# Nanobody substitutions against a DUF2835 protein

The target is a DUF2835 domain-containing protein, or possibly one domain of it, from a Gammaproteobacteria bacterium. The site spans several strands, nearby loops and part of a helix, and mixes hydrophobic side chains with charged and polar ones.

Target sequence: MANKTYIFALDIDAEAYRRLYAGQVKDVLARATNGQNVRFPASALRCFVSHDGVQGVFEIEVSDDNRLLELRRKNHL

The binder is a 122-residue nanobody, numbered sequentially like the target rather than by an antibody scheme.

Starting sequence: QVQLQESGGGLVQAGGSLRLSCAASGTNFSKKQMGWYRQAPGKEREFVATIQTFGITYYADSVKGRFTISRDNAKNTVYLQMNSLKPEDTAVYYCAVLPLWKPGYSDEKDYWGQGTQVTVSS

The two are predicted to dock like this:
Amino acid sequence: MANKTYIFALDIDAEAYRRLYAGQVKDVLARATNGQNVRFPASALRCFVSHDGVQGVFEIEVSDDNRLLELRRKNHL
Amino acid sequence: QVQLQESGGGLVQAGGSLRLSCAASGTNFSKKQMGWYRQAPGKEREFVATIQTFGITYYADSVKGRFTISRDNAKNTVYLQMNSLKPEDTAVYYCAVLPLWKPGYSDEKDYWGQGTQVTVSS
Repeated sequence: MANKTYIFALDIDAEAYRRLYAGQVKDVLARATNGQNVRFPASALRCFVSHDGVQGVFEIEVSDDNRLLELRRKNHL
Repeated sequence: QVQLQESGGGLVQAGGSLRLSCAASGTNFSKKQMGWYRQAPGKEREFVATIQTFGITYYADSVKGRFTISRDNAKNTVYLQMNSLKPEDTAVYYCAVLPLWKPGYSDEKDYWGQGTQVTVSS
């Protein structure tokens, strides 16, 4: 079975990101371009964080049983 | 409070065109994903098109090449240009404002308009 790929945008400001971290939030729902919500671990955002939070267009690849395989930033906003 | 008002629906012959509009208020329109969905009688609501805050668009396969979604942030309005209409495009079309993201525990909801009827006669 083929892996699934979704595209979504994030614009999480620094305050919002700090609240996720302080609250030890386990996962995030992002809205894919096809209208579906995609759930993935909040920790996957760590390498994309800047002083302004997390911004960009992302591509997420998941297995046929919906496990996260990879999260990539396609465009920086 | 988010309010959405669709307009531009109506009756059109097959092969014709319509332009739907959705005026949004009560939200930062430039920071939201906007979308169009449709529901034909006896069927589930289906995805038609979305447009992201930076202009990325996505279309259902059944409408690619015929429909174009666009937005005018100055007017807080999203549009759906529908060309080459077919009888199977007949449905109530809904505008939606979709949060880009939320914490996994969040119960934040999507916002929907009341819908506008599009009827395509043969």

All structures and binding changes here are computed predictions, not experimental observations.

At the start, the binder's CDR2 loop meets the target around Ala9, Thr33 and Val57, while CDR3 runs along the strand from Asp27 to Arg31 and reaches the helix. Each mutant is built on and compared with the reference, the best design so far.

## 1. Positions 100 and 102

What is your best estimate for binding with proline in place of Leu100 and glutamate in place of Lys102? Much weaker, by this prediction.

Both original residues form backbone hydrogen bonds with the target, Leu100 with Arg31 and Lys102 with Leu29. The mutant has no reliable pose. Proline lacks a backbone NH and may disrupt this pairing, but the charge reversal could also contribute.

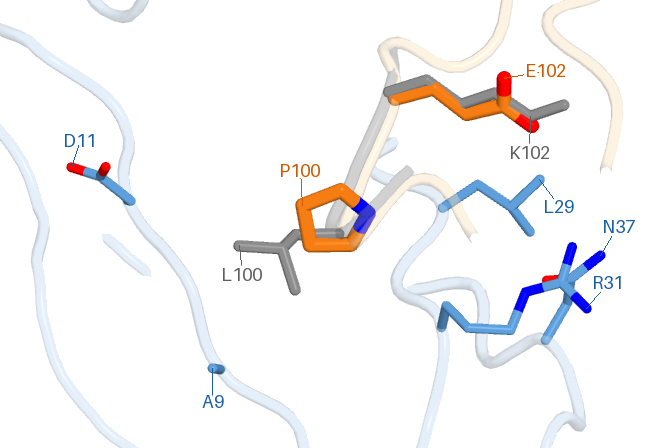
Proline for Leu100 and glutamate for Lys102 near the target's Leu29 and Arg31, with old side chains gray, new ones orange and target residues blue. Here and below, any dashes link polar atoms that lie close in one sampled model; the text counts only contacts that most of the models share.

## 2. Position 103

How would you characterize the effect of histidine in place of Pro103? Predicted binding is severely impaired.

Pro103 rests against the target's Leu20, whereas the mutant cannot be placed with confidence. Proline probably both supplies a nonpolar surface and holds the loop in shape.

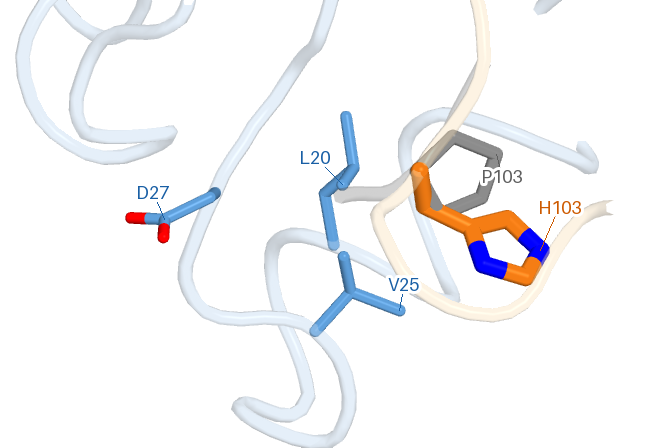
Histidine for Pro103, with the target's Leu20, Val25 and Asp27.

## 3. Positions 104 and 110

Is valine in place of Gly104, with asparagine in place of Asp110, likely to hurt the interaction? Yes, it is predicted to hurt badly.

In the reference, Gly104 bonds backbone to backbone with the target's Asp27, and Asp110 forms a salt bridge with its Arg31. No dependable pose emerges for the mutant. Valine restricts the backbone and asparagine removes the charge, so either could be responsible.

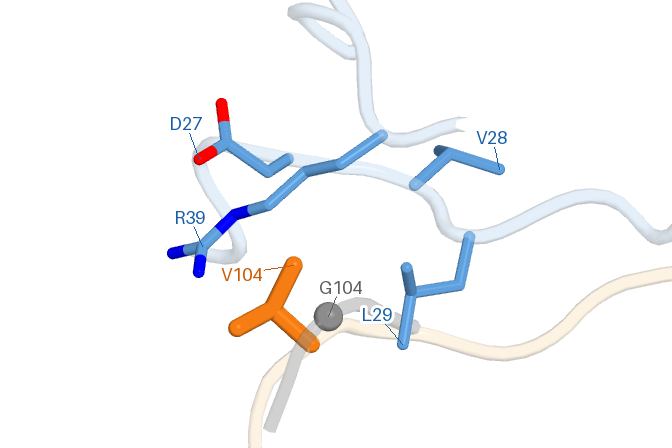
Valine for Gly104, with the target's Asp27, Val28, Leu29 and Arg39.

## 4. Positions 54 and 98

Is tyrosine in place of Phe54, with methionine in place of Leu98, beneficial, detrimental or neutral? Beneficial in the model, and the mutant becomes the reference.

Phe54 touches the target's Ala9 and Leu77, while Tyr54 touches Asp11 and Leu77. Its hydroxyl may suit that partly polar surface. Methionine lies against the target's Arg31 as leucine does, and neither substitution can be credited alone.

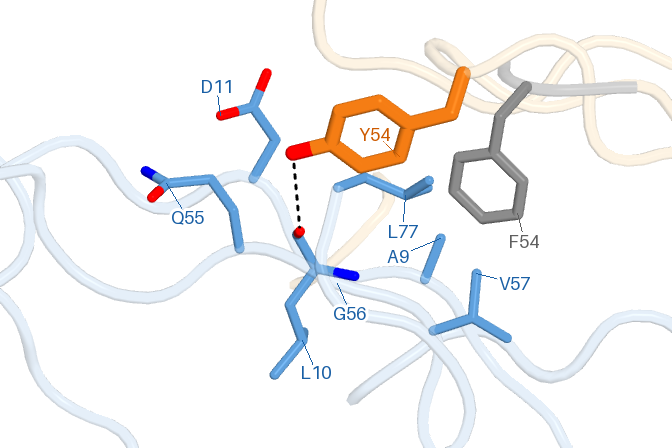
Tyrosine for Phe54, with the target's Ala9, Asp11 and Leu77.

## 5. Positions 33 and 58

Does methionine in place of Gln33, with aspartate in place of Tyr58, strengthen, weaken or preserve binding? It strengthens it, by this estimate, and both substitutions are carried forward.

In CDR1, methionine keeps glutamine's contact with the target's Arg31 but gives up a hydrogen bond to the Ala32 backbone. Tyr58 lies against the target's Thr33 and Asn34, whereas Asp58 touches Thr33 and hydrogen-bonds to it. That bond may help offset the losses, which include the binder's Tyr54 contact with Asp11.

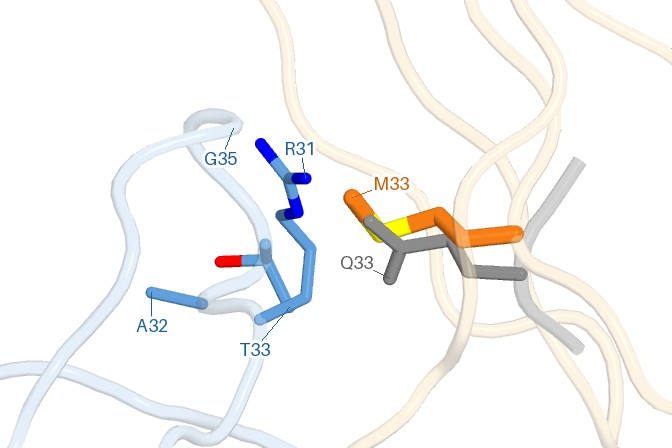
Methionine for Gln33, with the target's Arg31, Ala32 and Thr33.

## 6. Positions 105 and 110

What happens with phenylalanine in place of Tyr105 and serine in place of Asp110? Modelled binding is greatly impaired.

Tyr105 leans on the target's Val25, but phenylalanine finds no lasting contact. Serine reduces the salt bridge with the target's Arg31 to a hydrogen bond. Both losses are plausible causes, and extra packing by the binder's Ile56 and Trp101 does not compensate.

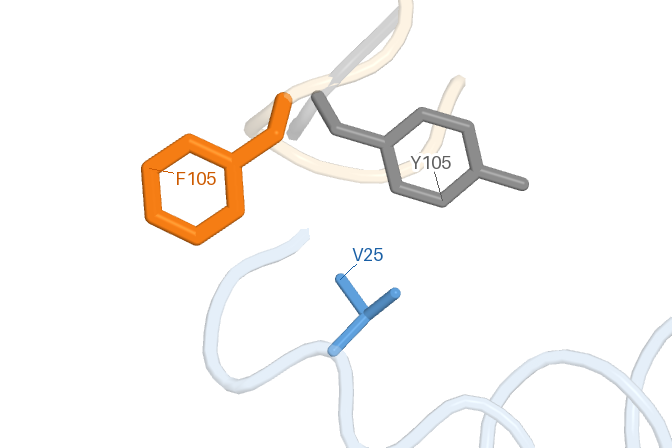
Phenylalanine for Tyr105, with the target's Val25.

## 7. Position 54

Would arginine in place of Tyr54 harm the interaction? Yes, a large loss is predicted.

In this reference tyrosine only grazes the target's Asp11. Arginine hydrogen-bonds to the target's Gln55, and the binder's Thr53 gains a bond to Asp11. However, the binder's Lys31 loses its salt bridge with Asp11, and framework residue Phe47 leaves the target's Asn34. These scattered changes suggest that arginine unsettles a fit that an aromatic ring supports.

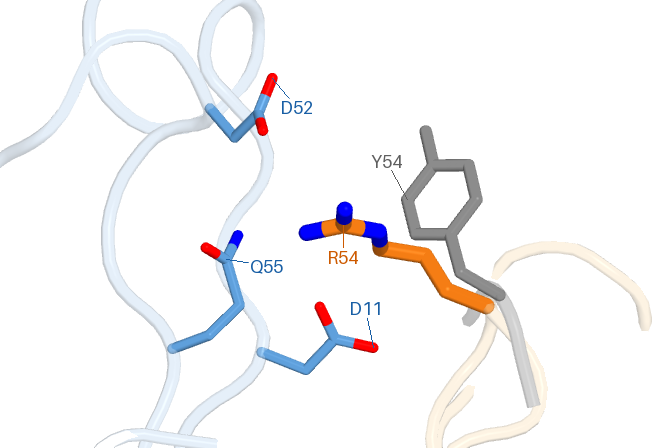
Arginine for Tyr54, with the old binder laid onto the new pose beside the target's Asp11, Asp52 and Gln55.

## 8. Positions 52 and 105

Which label fits isoleucine in place of Gln52 with leucine in place of Tyr105: beneficial, detrimental or neutral? Detrimental, according to the prediction.

Gln52 brushes the target's Phe8, Ala9 and Thr33, and isoleucine brushes only Ala9. Leucine retains tyrosine's contact with the target's Val25. Such small differences do not clearly explain the decline.

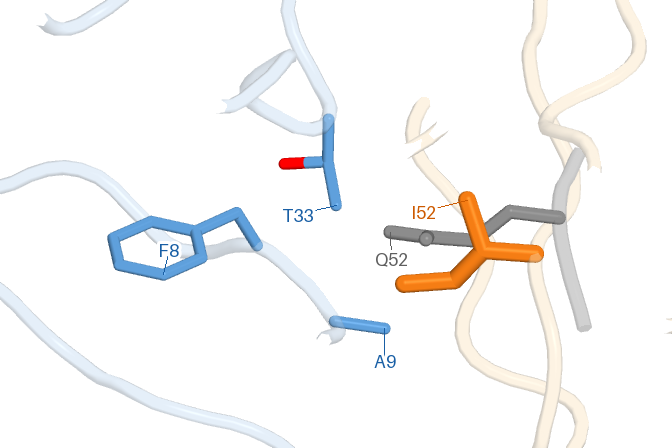
Isoleucine for Gln52, with the target's Phe8, Ala9 and Thr33.

## 9. Position 102

What would you estimate for aspartate in place of Lys102? Binding is expected to weaken sharply.

The backbone bond with the target's Leu29 survives, but the packing against it disappears. Aspartate is probably too short to cover the leucine as lysine's hydrocarbon stem does, and its negative charge may add a penalty.

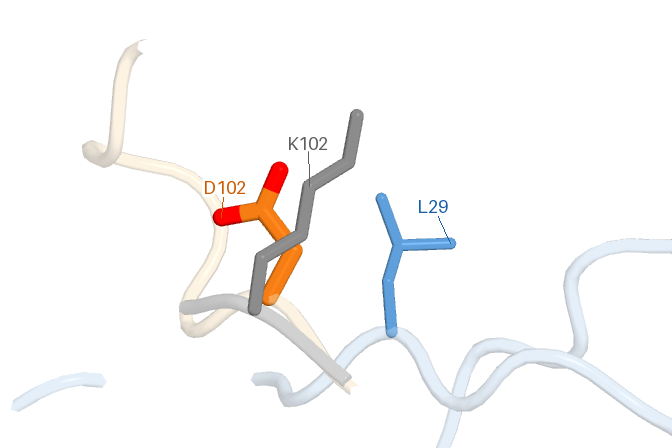
Aspartate for Lys102, with the target's Leu29.

## 10. Positions 104 and 110

How does the design fare with asparagine in place of Gly104 and proline in place of Asp110? Computed binding is heavily impaired.

Asparagine keeps the backbone bond with the target's Asp27 and adds packing there. Proline scarcely reaches the target's Arg31, so the salt bridge is gone. That is the clearest loss, although replacing glycine may also strain the loop.

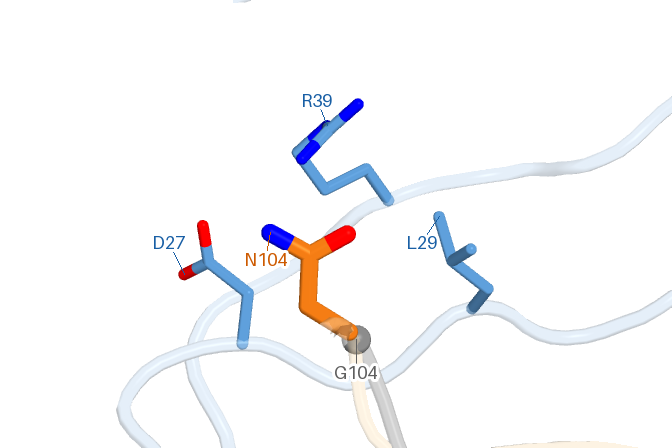
Asparagine for Gly104, with the target's Asp27, Leu29 and Arg39.

## 11. Position 33

Is lysine in place of Met33 likely to set binding back? Yes, substantially so in the model.

Lysine contacts the target's Arg31 as methionine does and adds a bond to the Ala32 backbone, while the binder's Lys31 gains a salt bridge with the target's Asp13. Yet the binder's Phe47, Thr50 and Asp58 lose interactions with the target's Thr33 and Asn34. Neutral glutamine makes the same local contacts as lysine, which points to the positive charge beside Arg31 as the problem.

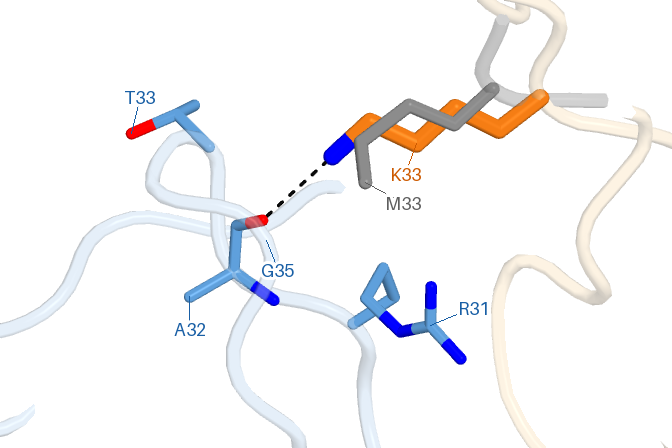
Lysine for Met33, with the target's Arg31, Ala32 and Thr33.

## 12. Positions 98 and 110

Would you call glutamine in place of Met98, with tyrosine in place of Asp110, beneficial, detrimental or neutral? Strongly detrimental, as predicted here.

Both original residues engage the target's Arg31, one by packing and one by charge. The mutant's pose is too uncertain to interpret, but disturbing two partners of the same arginine is a plausible cause.

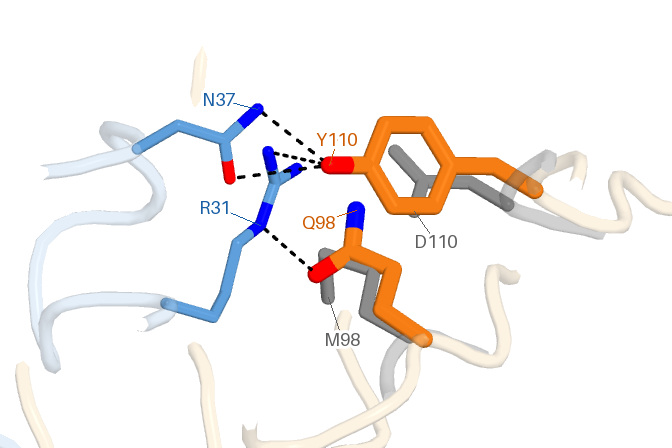
Glutamine for Met98 and tyrosine for Asp110, with the target's Arg31 and Asn37.

## 13. Positions 56 and 102

Does leucine in place of Ile56, with glutamine in place of Lys102, strengthen, weaken or preserve binding? It roughly preserves it, by this estimate, and the reference stays.

Leucine keeps isoleucine's contact with the target's Val57 and adds Ile7 and Thr33. Glutamine, like lysine, both bonds to and packs against the target's Leu29. Unless the two effects cancel, position 102 seems to need length more than positive charge.

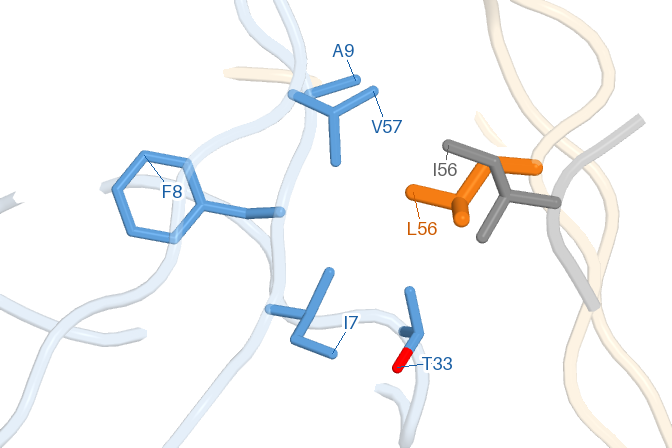
Leucine for Ile56, with the target's Ile7, Thr33 and Val57.

## 14. Position 53

How would you describe the outcome of isoleucine in place of Thr53? Predicted binding improves, making this mutant the reference.

Threonine has no consistent contact, whereas isoleucine settles against the target's Ala9. The binder's Gln52 also gains packing on Ala9, and Trp101 on the target's Val28. A longer nonpolar side chain probably covers the alanine's methyl group better and seats the interface more snugly.

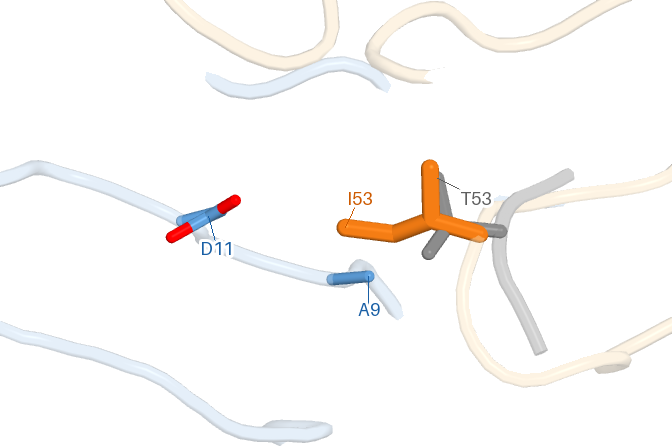
Isoleucine for Thr53, with the target's Ala9 and Asp11.

## 15. Position 101

Should we expect valine in place of Trp101 to hurt? Yes, the modelled interaction suffers greatly.

Tryptophan spans the target's Leu10, Ile12, Ala16, Leu20 and Val28, while valine reaches only Leu10. The binder's Pro103 shifts from the target's Leu20 to Tyr21, and Gly104 loses its bond with Asp27. Leaving this hydrophobic patch underfilled apparently disturbs the neighboring loop too.

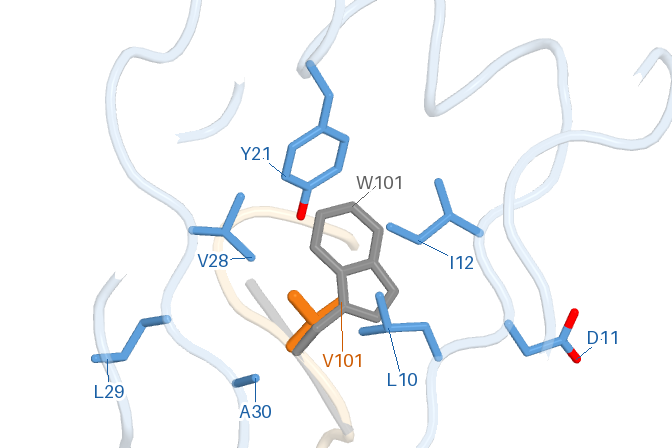
Valine for Trp101, with the target's Leu10, Ile12, Tyr21 and Val28.

## 16. Positions 52 and 53

Is the pairing of tyrosine in place of Gln52 and valine in place of Ile53 beneficial, detrimental or neutral? It is computed to be detrimental.

Tyrosine keeps glutamine's contacts and adds packing on the target's Phe8 and bonds to the Ala32 and Thr33 backbone. Valine, however, hardly reaches the target's Ala9, and the binder's Tyr54 loses a bond to the Leu10 backbone. Shortening residue 53 may cost more than tyrosine gains, or the bulky ring may itself displace the loop.

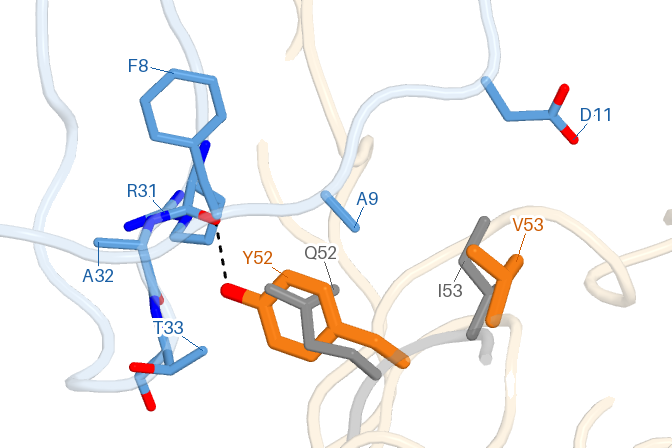
Tyrosine for Gln52 and valine for Ile53, with the target's Phe8, Ala9, Ala32 and Thr33.

## 17. Positions 58 and 101

What is your estimate for tyrosine in place of Asp58 with histidine in place of Trp101? Predicted binding is about the same, so the reference stands.

Tyrosine trades the hydrogen bond to the target's Thr33 for contact with Asn34. Histidine keeps the target's Leu10 and Ile12, loses Ala16, Leu20 and Val28, and both touches and hydrogen-bonds to Tyr21. The binder's Lys102 and Pro103 also engage Tyr21. This alternative arrangement may compensate for the smaller ring, though Tyr58 could contribute.

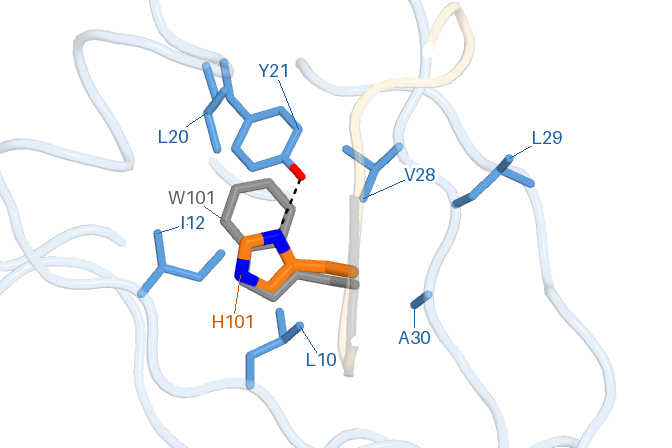
Histidine for Trp101, with the target's Leu10, Ile12, Leu20 and Tyr21.

## 18. Positions 101 and 102

How would you characterize tyrosine in place of Trp101 with asparagine in place of Lys102? They impair predicted binding by a wide margin.

Tyrosine holds the target's Leu10, Ile12 and Val28 but misses Ala16 and Leu20 on the helix. Asparagine, short like aspartate, keeps the backbone bond with the target's Leu29 without packing on it. Both losses may matter, despite a new contact between the binder's Leu100 and the target's Leu10.

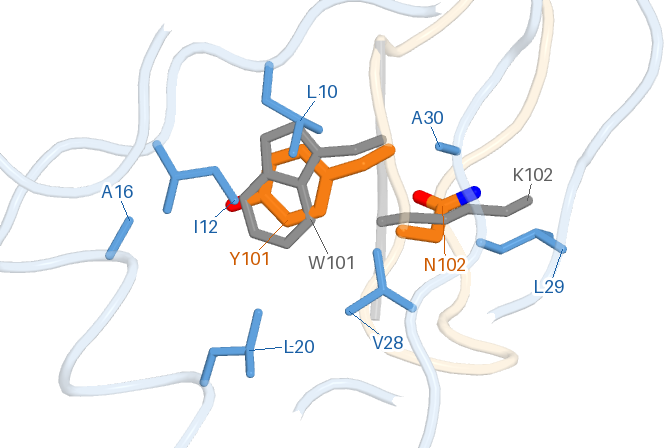
Tyrosine for Trp101 and asparagine for Lys102, with the target's Leu10, Ile12, Val28 and Leu29.

## 19. Position 101

Is phenylalanine in place of Trp101 likely to hurt the interaction? Yes, predicted binding declines.

Phenylalanine keeps most of tryptophan's partners, exchanging the target's Ala16 for Leu45, while the binder's Gln52 loses its packing on Ala9. The single ring probably fills the patch less well, and it lacks histidine's bond to Tyr21.

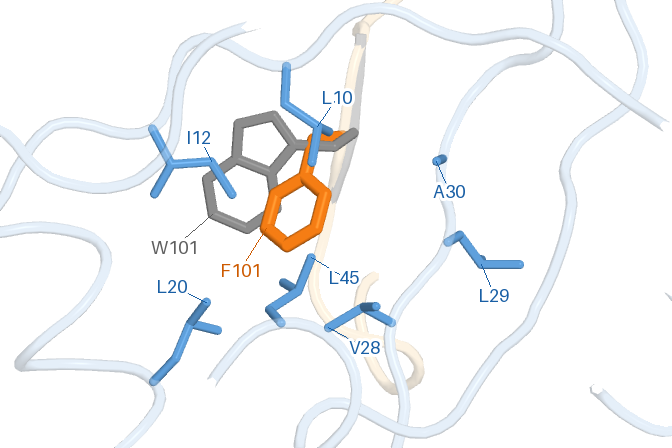
Phenylalanine for Trp101, with the target's Leu10, Ile12, Leu20, Val28 and Leu45.

## What the target wants from a binder

The best design is mutant 14, which carries Met33, Ile53, Tyr54, Asp58 and Met98. It is predicted to bind far better than the starting nanobody, with a confidently modelled interface.

Final sequence: QVQLQESGGGLVQAGGSLRLSCAASGTNFSKKMMGWYRQAPGKEREFVATIQIYGITDYADSVKGRFTISRDNAKNTVYLQMNSLKPEDTAVYYCAVMPLWKPGYSDEKDYWGQGTQVTVSS

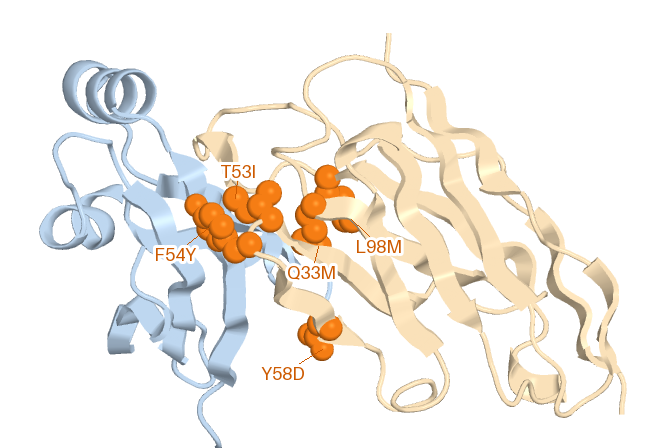
The final complex, with the target pale blue, the binder pale orange and side chains that differ from the start as orange spheres.

The predictions favor a CDR3 whose backbone pairs with the target's Asp27, Leu29 and Arg31 through binder positions 104, 102 and 100. Tryptophan at 101 covers the hydrophobic patch, with histidine a possible alternative seen only alongside Tyr58. Position 102 suits a long side chain, lysine or perhaps glutamine, and 103 suits proline. Leu100, Gly104, Tyr105 and Asp110 are best kept, although they were replaced only in double mutants.

Around the target's Arg31, the favored arrangement is an acid at binder position 110 and uncharged packing from methionines at 33 and 98. In CDR2, it is glutamine at 52, isoleucine at 53 against the target's Ala9, tyrosine at 54, isoleucine or leucine at 56, and aspartate or possibly tyrosine at 58 against the target's Thr33.

The predictions argue against positive charge at binder positions 33 and 54, valine or phenylalanine at 101, short side chains at 102 and histidine at 103. They also discourage giving up the salt bridge to Arg31, or adding local hydrogen bonds at the expense of the wider fit.